Client: A phenylalanine lies on a strand of this site, among valines and a leucine. The target is an inclusion body protein from Bradyrhizobium ivorense, possibly a single domain of it: MGTVDALIVVDTEGALSSGSAVDNSFLVDNNGYLGSWNEGTPTLNTVVQDGQVANWSVTPVSATGQVSITGFSGQMISTSVCKPAPQVGNPDVWSGRIESHGQFASFSYTIALSIGGRPMTLNSFIKVV

My starting binder is this nanobody: QVQLVESGGGLVQAGGSLRLSCTASGRTSEINIVAWFRQAPGKEREFLATVIWDTGVTYYMDSVKGRFTISRDKGKNTVYLQMDSLKPEDTAVYYCTAITFKGGPRFYWGQGTQVTVSS

How do they meet?

Consultant: Every structure and outcome here is computed, and none is measured. Numbering runs sequentially along each chain. That phenylalanine, target F26, touches binder I33 in CDR1 and I99, F101 and F107 in CDR3. CDR2 lies against target L7, T59 and V61 through A63. Each edit is made to the reference, the best binder so far.

Client: How does binding shift, if at all, with Y59→H?

Consultant: It isn't predicted to shift, so the reference stays. In CDR2, tyrosine touches target L7 and hydrogen-bonds to target T59. Histidine keeps only the L7 contact, which suggests that the hydrogen bond is dispensable.

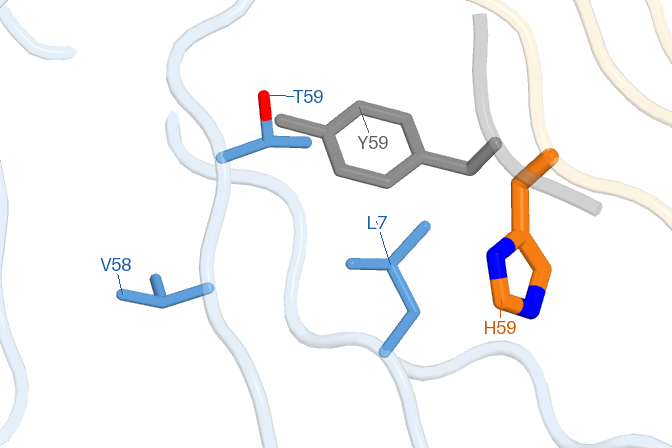
Y59→H beside target L7, V58 and T59, with the old side chain gray, the new one orange and the target's residues blue. These views use one predicted model apiece and draw its polar contacts as dashes; some don't hold up in repeat predictions, and the text doesn't count them.

Client: Is the F101→V variant going to bind the target worse?

Consultant: Yes, far worse in the prediction. This CDR3 ring spans target V9, D11, N24, S25, F26 and V61. Valine may be too short to replace it, though the variant has no reliable placement to confirm that.

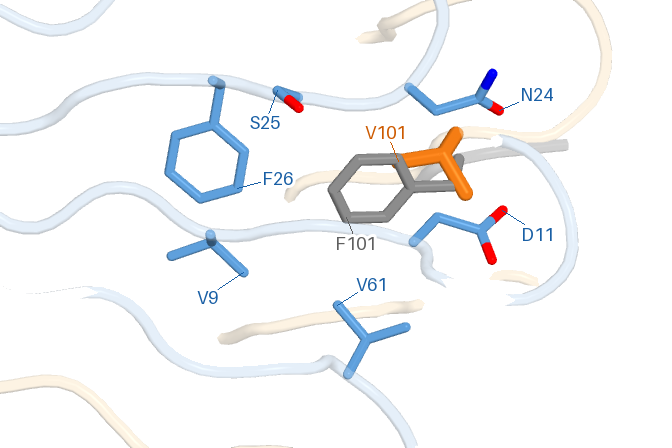
F101→V laid onto the reference pose, near target V9, N24, F26 and V61.

Client: Tag Y59→S as better, worse or a tie.

Consultant: Worse, by a large predicted margin. The complex is too uncertain to assign contacts. Serine may offer too little nonpolar surface to cover target L7, which tyrosine and histidine both reach.

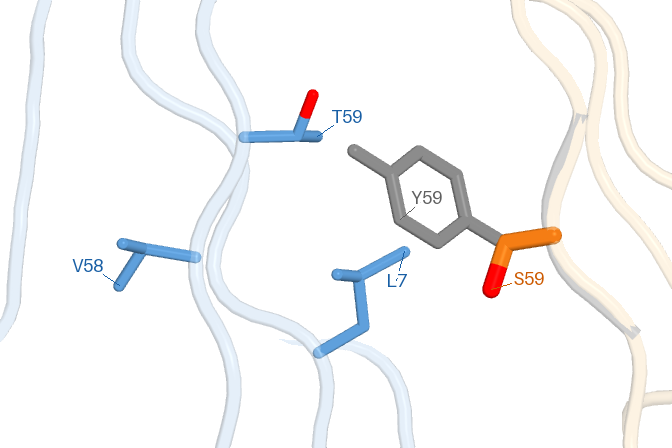
Y59→S laid onto the reference pose, near target L7, V58 and T59.

Client: Does binding move with F101→E?

Consultant: It shifts downward in the prediction, with no trustworthy pose. Glutamate would put a negative charge where the ring meets target D11 and F26, a plausible cost, although it fares less badly than the shorter valine.

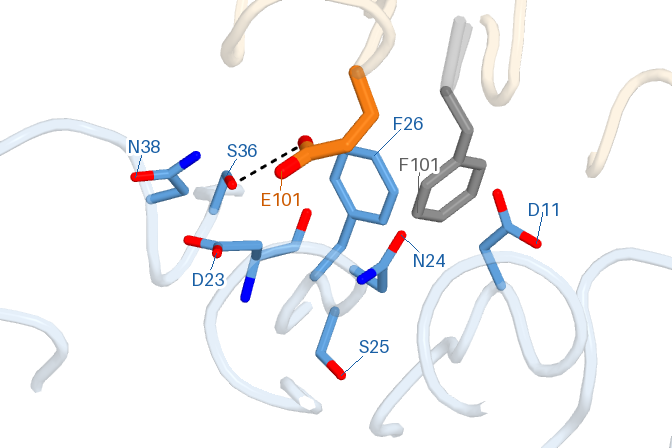
F101→E with target D11, D23, N24 and F26.

Client: Will F101→I bind worse?

Consultant: No, it is expected to bind about equally, and F101 stays. Isoleucine retains only target N24 and F26. Elsewhere some contacts go, while binder Y59 gains target V28 and a hydrogen bond to the backbone of target D5. Those gains, and slightly more hydrophobic reach than valine has, may compensate.

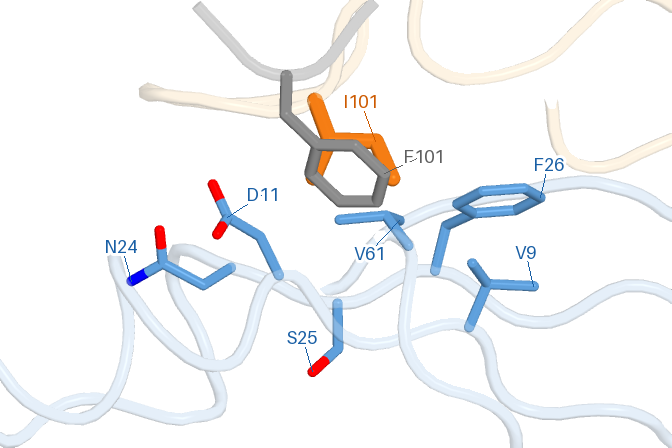
F101→I with target V9, N24, F26 and V61.

Client: Better, worse or a tie for F107→E?

Consultant: Better, as modelled, and it becomes the reference. The CDR3 phenylalanine touches target F26, L34 and G35, whereas glutamate lies against target L34 and W37. Binder P105 also trades target S36 for D23. This spot may suit a polar tip, but no new hydrogen bond or salt bridge explains the gain.

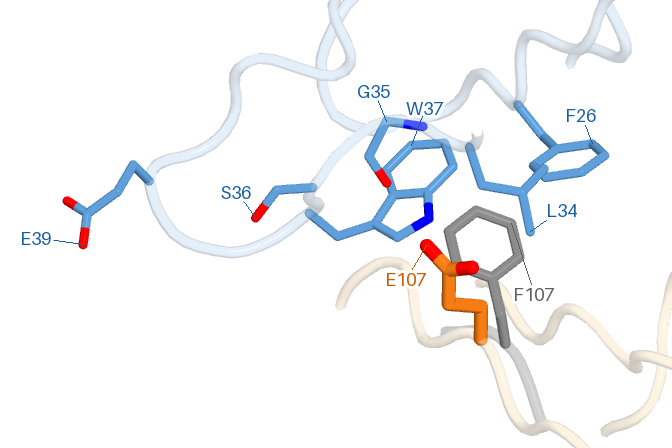
F107→E with target F26, L34, G35 and W37.

Client: With E107 in place, how does D54→G shift binding?

Consultant: Predicted binding holds level, so D54 stays. This CDR2 aspartate only grazes the target's V61–A63 loop, and glycine just brushes V61. There seems to be little to lose by removing the side chain.

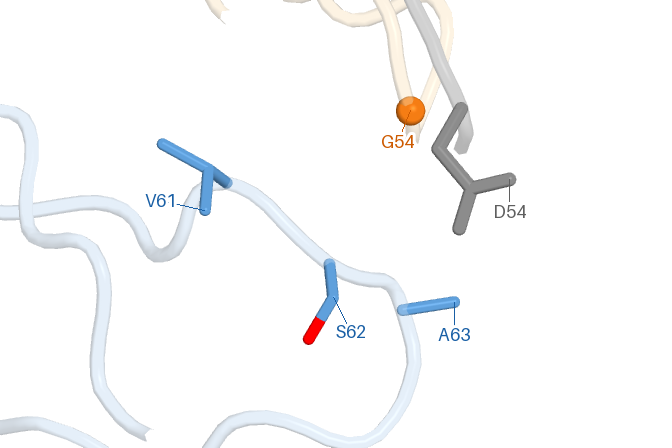
D54→G beside target V61, S62 and A63.

Client: Is D54→R going to bind worse?

Consultant: Yes, it is predicted to be worse. Arginine reaches target S62 more fully than aspartate does, but the binder changes position. Its bulk or reversed charge may disturb the fit by more than that contact repays.

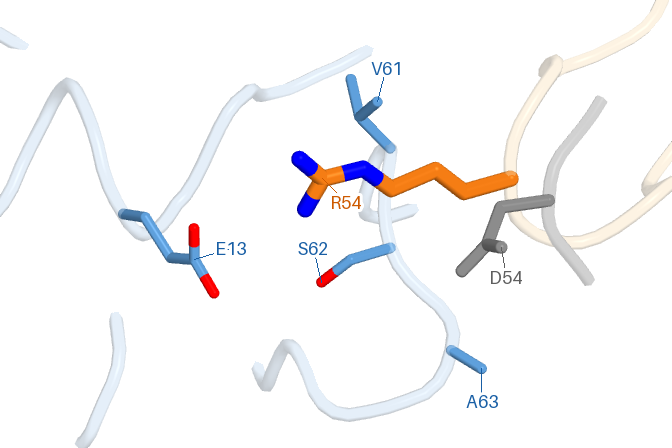
D54→R beside target E13, V61, S62 and A63.

Client: Which tag goes on Y59→T?

Consultant: A computed tie, leaving the reference alone. In this reference tyrosine touches only target L7, and threonine does the same. Its methyl group, which serine lacks, may be enough to maintain that contact.

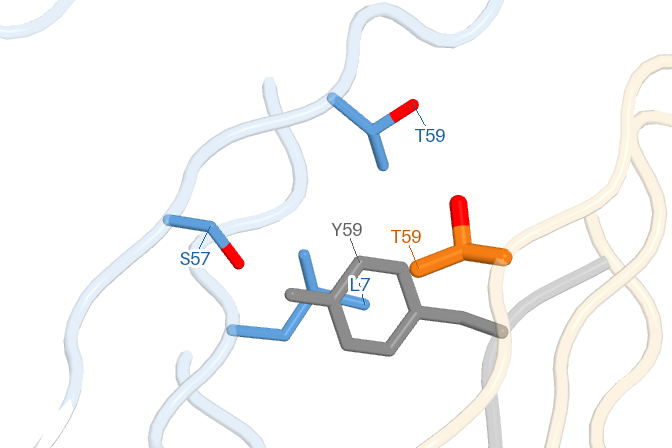
Y59→T with target L7, S57 and T59.

Client: Which way, if any, does D54→E move binding?

Consultant: Upward, in the prediction, so E54 joins E107 in the reference. Where aspartate skims the loop, glutamate rests against target S62 and hydrogen-bonds to the backbone of target A63. An extra methylene apparently brings the same charge within bonding range. Binder D62 also gains a hydrogen bond to target N30.

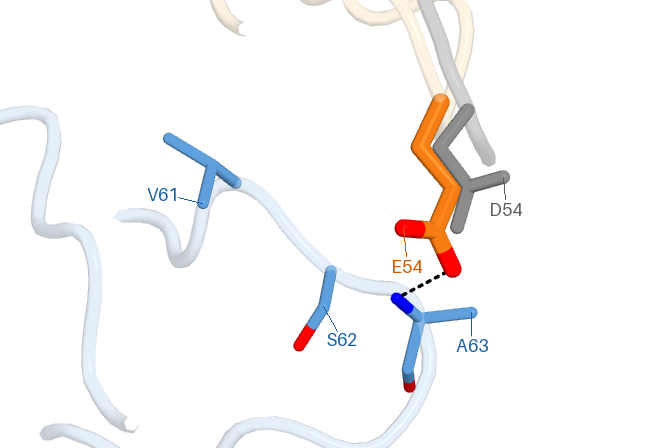
D54→E beside target V61, S62 and A63.

Client: Does V57→Y bind worse?

Consultant: No, about equally as modelled, and it isn't kept. Valine in CDR2 hardly reaches target T59, while tyrosine lies against both T59 and L7 of the target. Added contact alone need not improve a design.

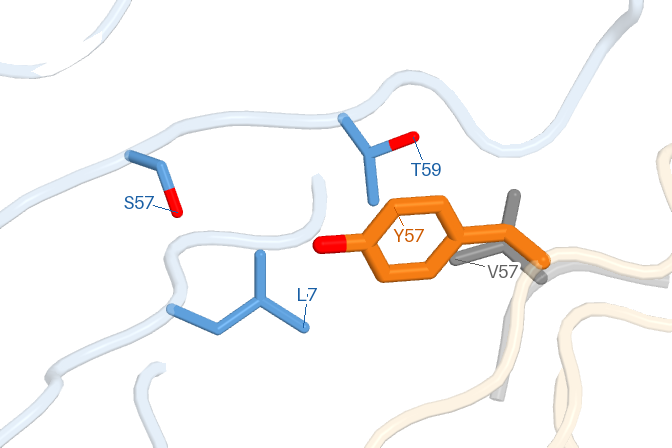
V57→Y with target L7, S57 and T59.

Client: How would you tag Y59→F?

Consultant: Better, by prediction, and it is carried forward. In the outgoing reference, tyrosine hydrogen-bonds to the backbone of target D5 and N30 and touches target L7 and V28. Phenylalanine gives up those bonds but nestles against target D5, L7, V28, D29 and N30. Losing the hydroxyl may let the ring settle more snugly.

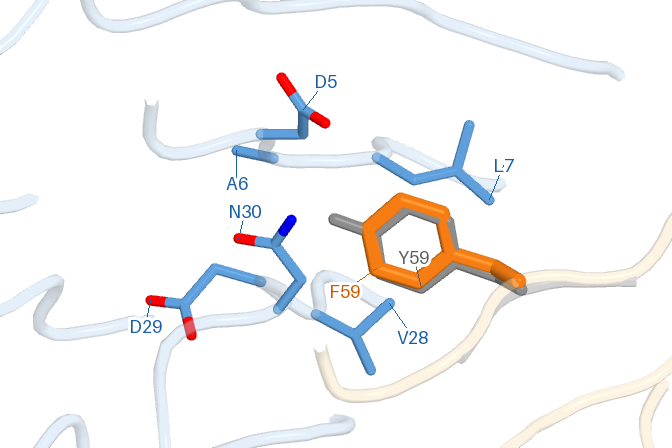
Y59→F among target D5, L7, V28, D29 and N30.

Client: What shift, if any, comes with T55→W?

Consultant: A steep predicted drop. Threonine in CDR2 sits against target S62 and A63. Tryptophan keeps A63 and hydrogen-bonds to the backbone of target P60, but binder T50 loses target F26. Binder D62 also loses its backbone bond to target N30 and approaches the like-charged target D5. The large ring seems to gain locally at the wider interface's expense.

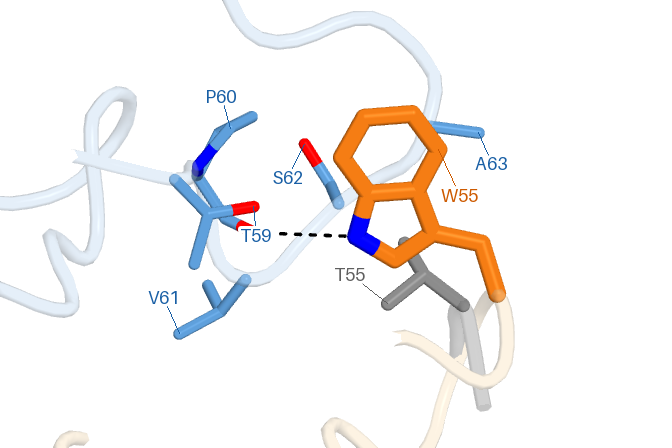
T55→W beside target P60, S62 and A63.

Client: Is F101→S going to bind worse?

Consultant: Yes, it is expected to be much worse. The ring now covers target D11, N24 and S25. Serine hydrogen-bonds to target D11 and touches target F26, but leaves N24 and S25. The polar bond apparently cannot replace the ring's broad surface.

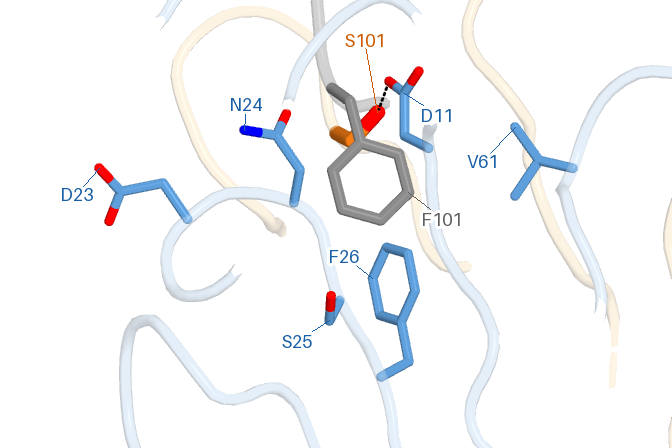
F101→S with target D11, N24, S25 and F26.

Client: Tag N32→Y for me.

Consultant: Worse, and heavily so in the prediction. Asparagine in CDR1 touches target V61, and tyrosine keeps that while adding a hydrogen bond to target D11. However, binder I33, F47 and T50 lose target V61, E39 and F26 respectively, so making room for the ring may loosen the packing elsewhere.

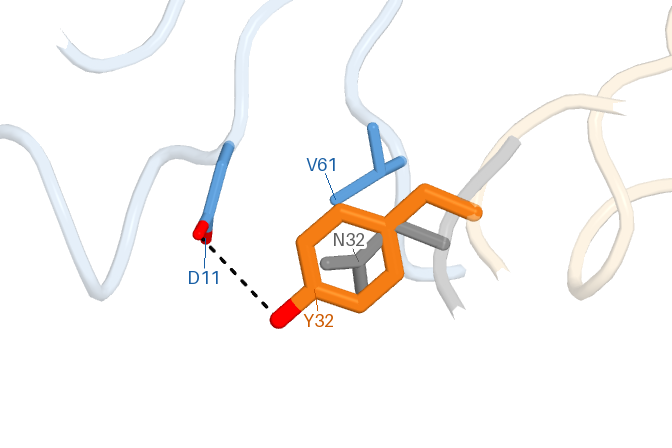
N32→Y beside target D11 and V61.

Client: How does binding respond to F59→L?

Consultant: It shifts sharply downward, as computed. Leucine keeps target L7, V28, D29 and N30 but loses D5. The binder also repositions, with the same losses at its I33, F47 and T50. Hydrophobicity alone seems a poor substitute for the flat ring.

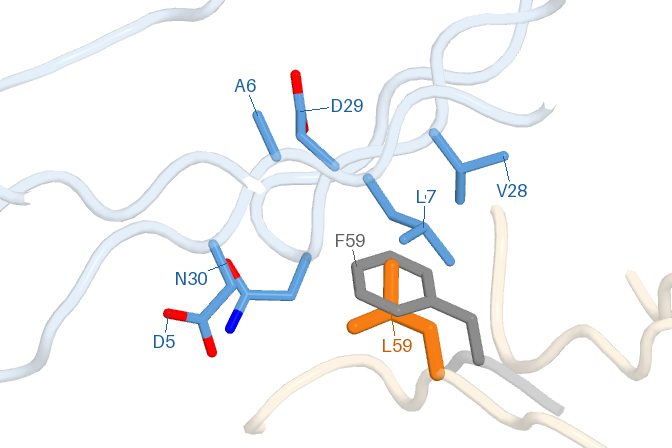
F59→L among target D5, L7, V28, D29 and N30.

Client: Will F59→V bind worse?

Consultant: Yes, far worse by prediction. Valine holds target L7 and V28 but loses D5, D29 and N30, probably for lack of reach. The similarly sized threonine earns its tie against an earlier reference, where tyrosine touches only target L7 and there may be less to lose.

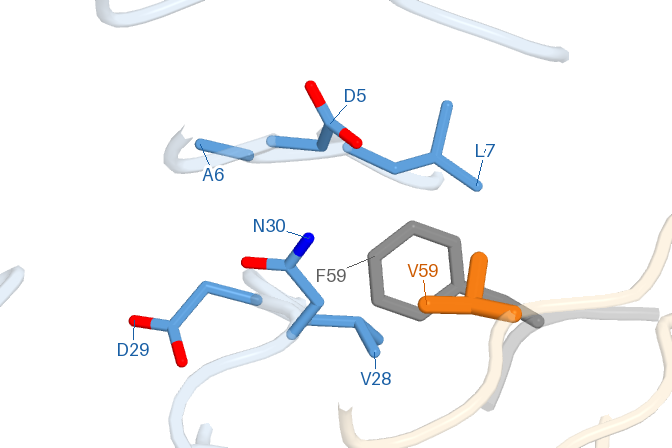
F59→V among target D5, L7, V28, D29 and N30.

Client: Which design comes out best overall?

Consultant: The one carrying D54→E/Y59→F/F107→E. It is predicted to bind far better than the start, with a confidently modelled interface: QVQLVESGGGLVQAGGSLRLSCTASGRTSEINIVAWFRQAPGKEREFLATVIWETGVTFYMDSVKGRFTISRDKGKNTVYLQMDSLKPEDTAVYYCTAITFKGGPREYWGQGTQVTVSS

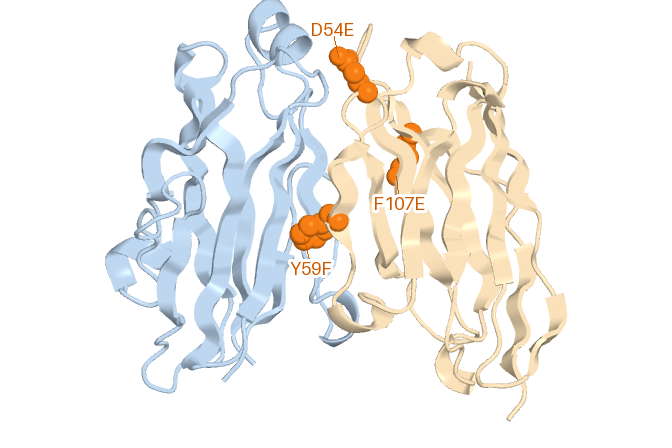
The whole final complex, with the target pale blue, the binder pale orange and the side chains of D54→E/Y59→F/F107→E as orange spheres.

Client: So what does this target want from a binder?

Consultant: The predictions favor nonpolar cover over target L7, V9, F26, V28 and V61, supplied by binder I33, F47, T50, I52, F59 and I99. At binder position 59 they prefer phenylalanine, whose ring also reaches target D5, D29 and N30. Binder position 101 suits a sizeable hydrophobic side chain near target N24: phenylalanine, or isoleucine at least in the starting design. Glutamate is favored at binder position 54, where it reaches the backbone of target A63, and at 107, for less evident reasons.

On the binder, the predictions argue against serine, leucine or valine at 59, against valine, serine or glutamate at 101, and against arginine at 54. They also disfavor tyrosine at 32 and tryptophan at 55, where a new hydrogen bond comes with lost packing elsewhere.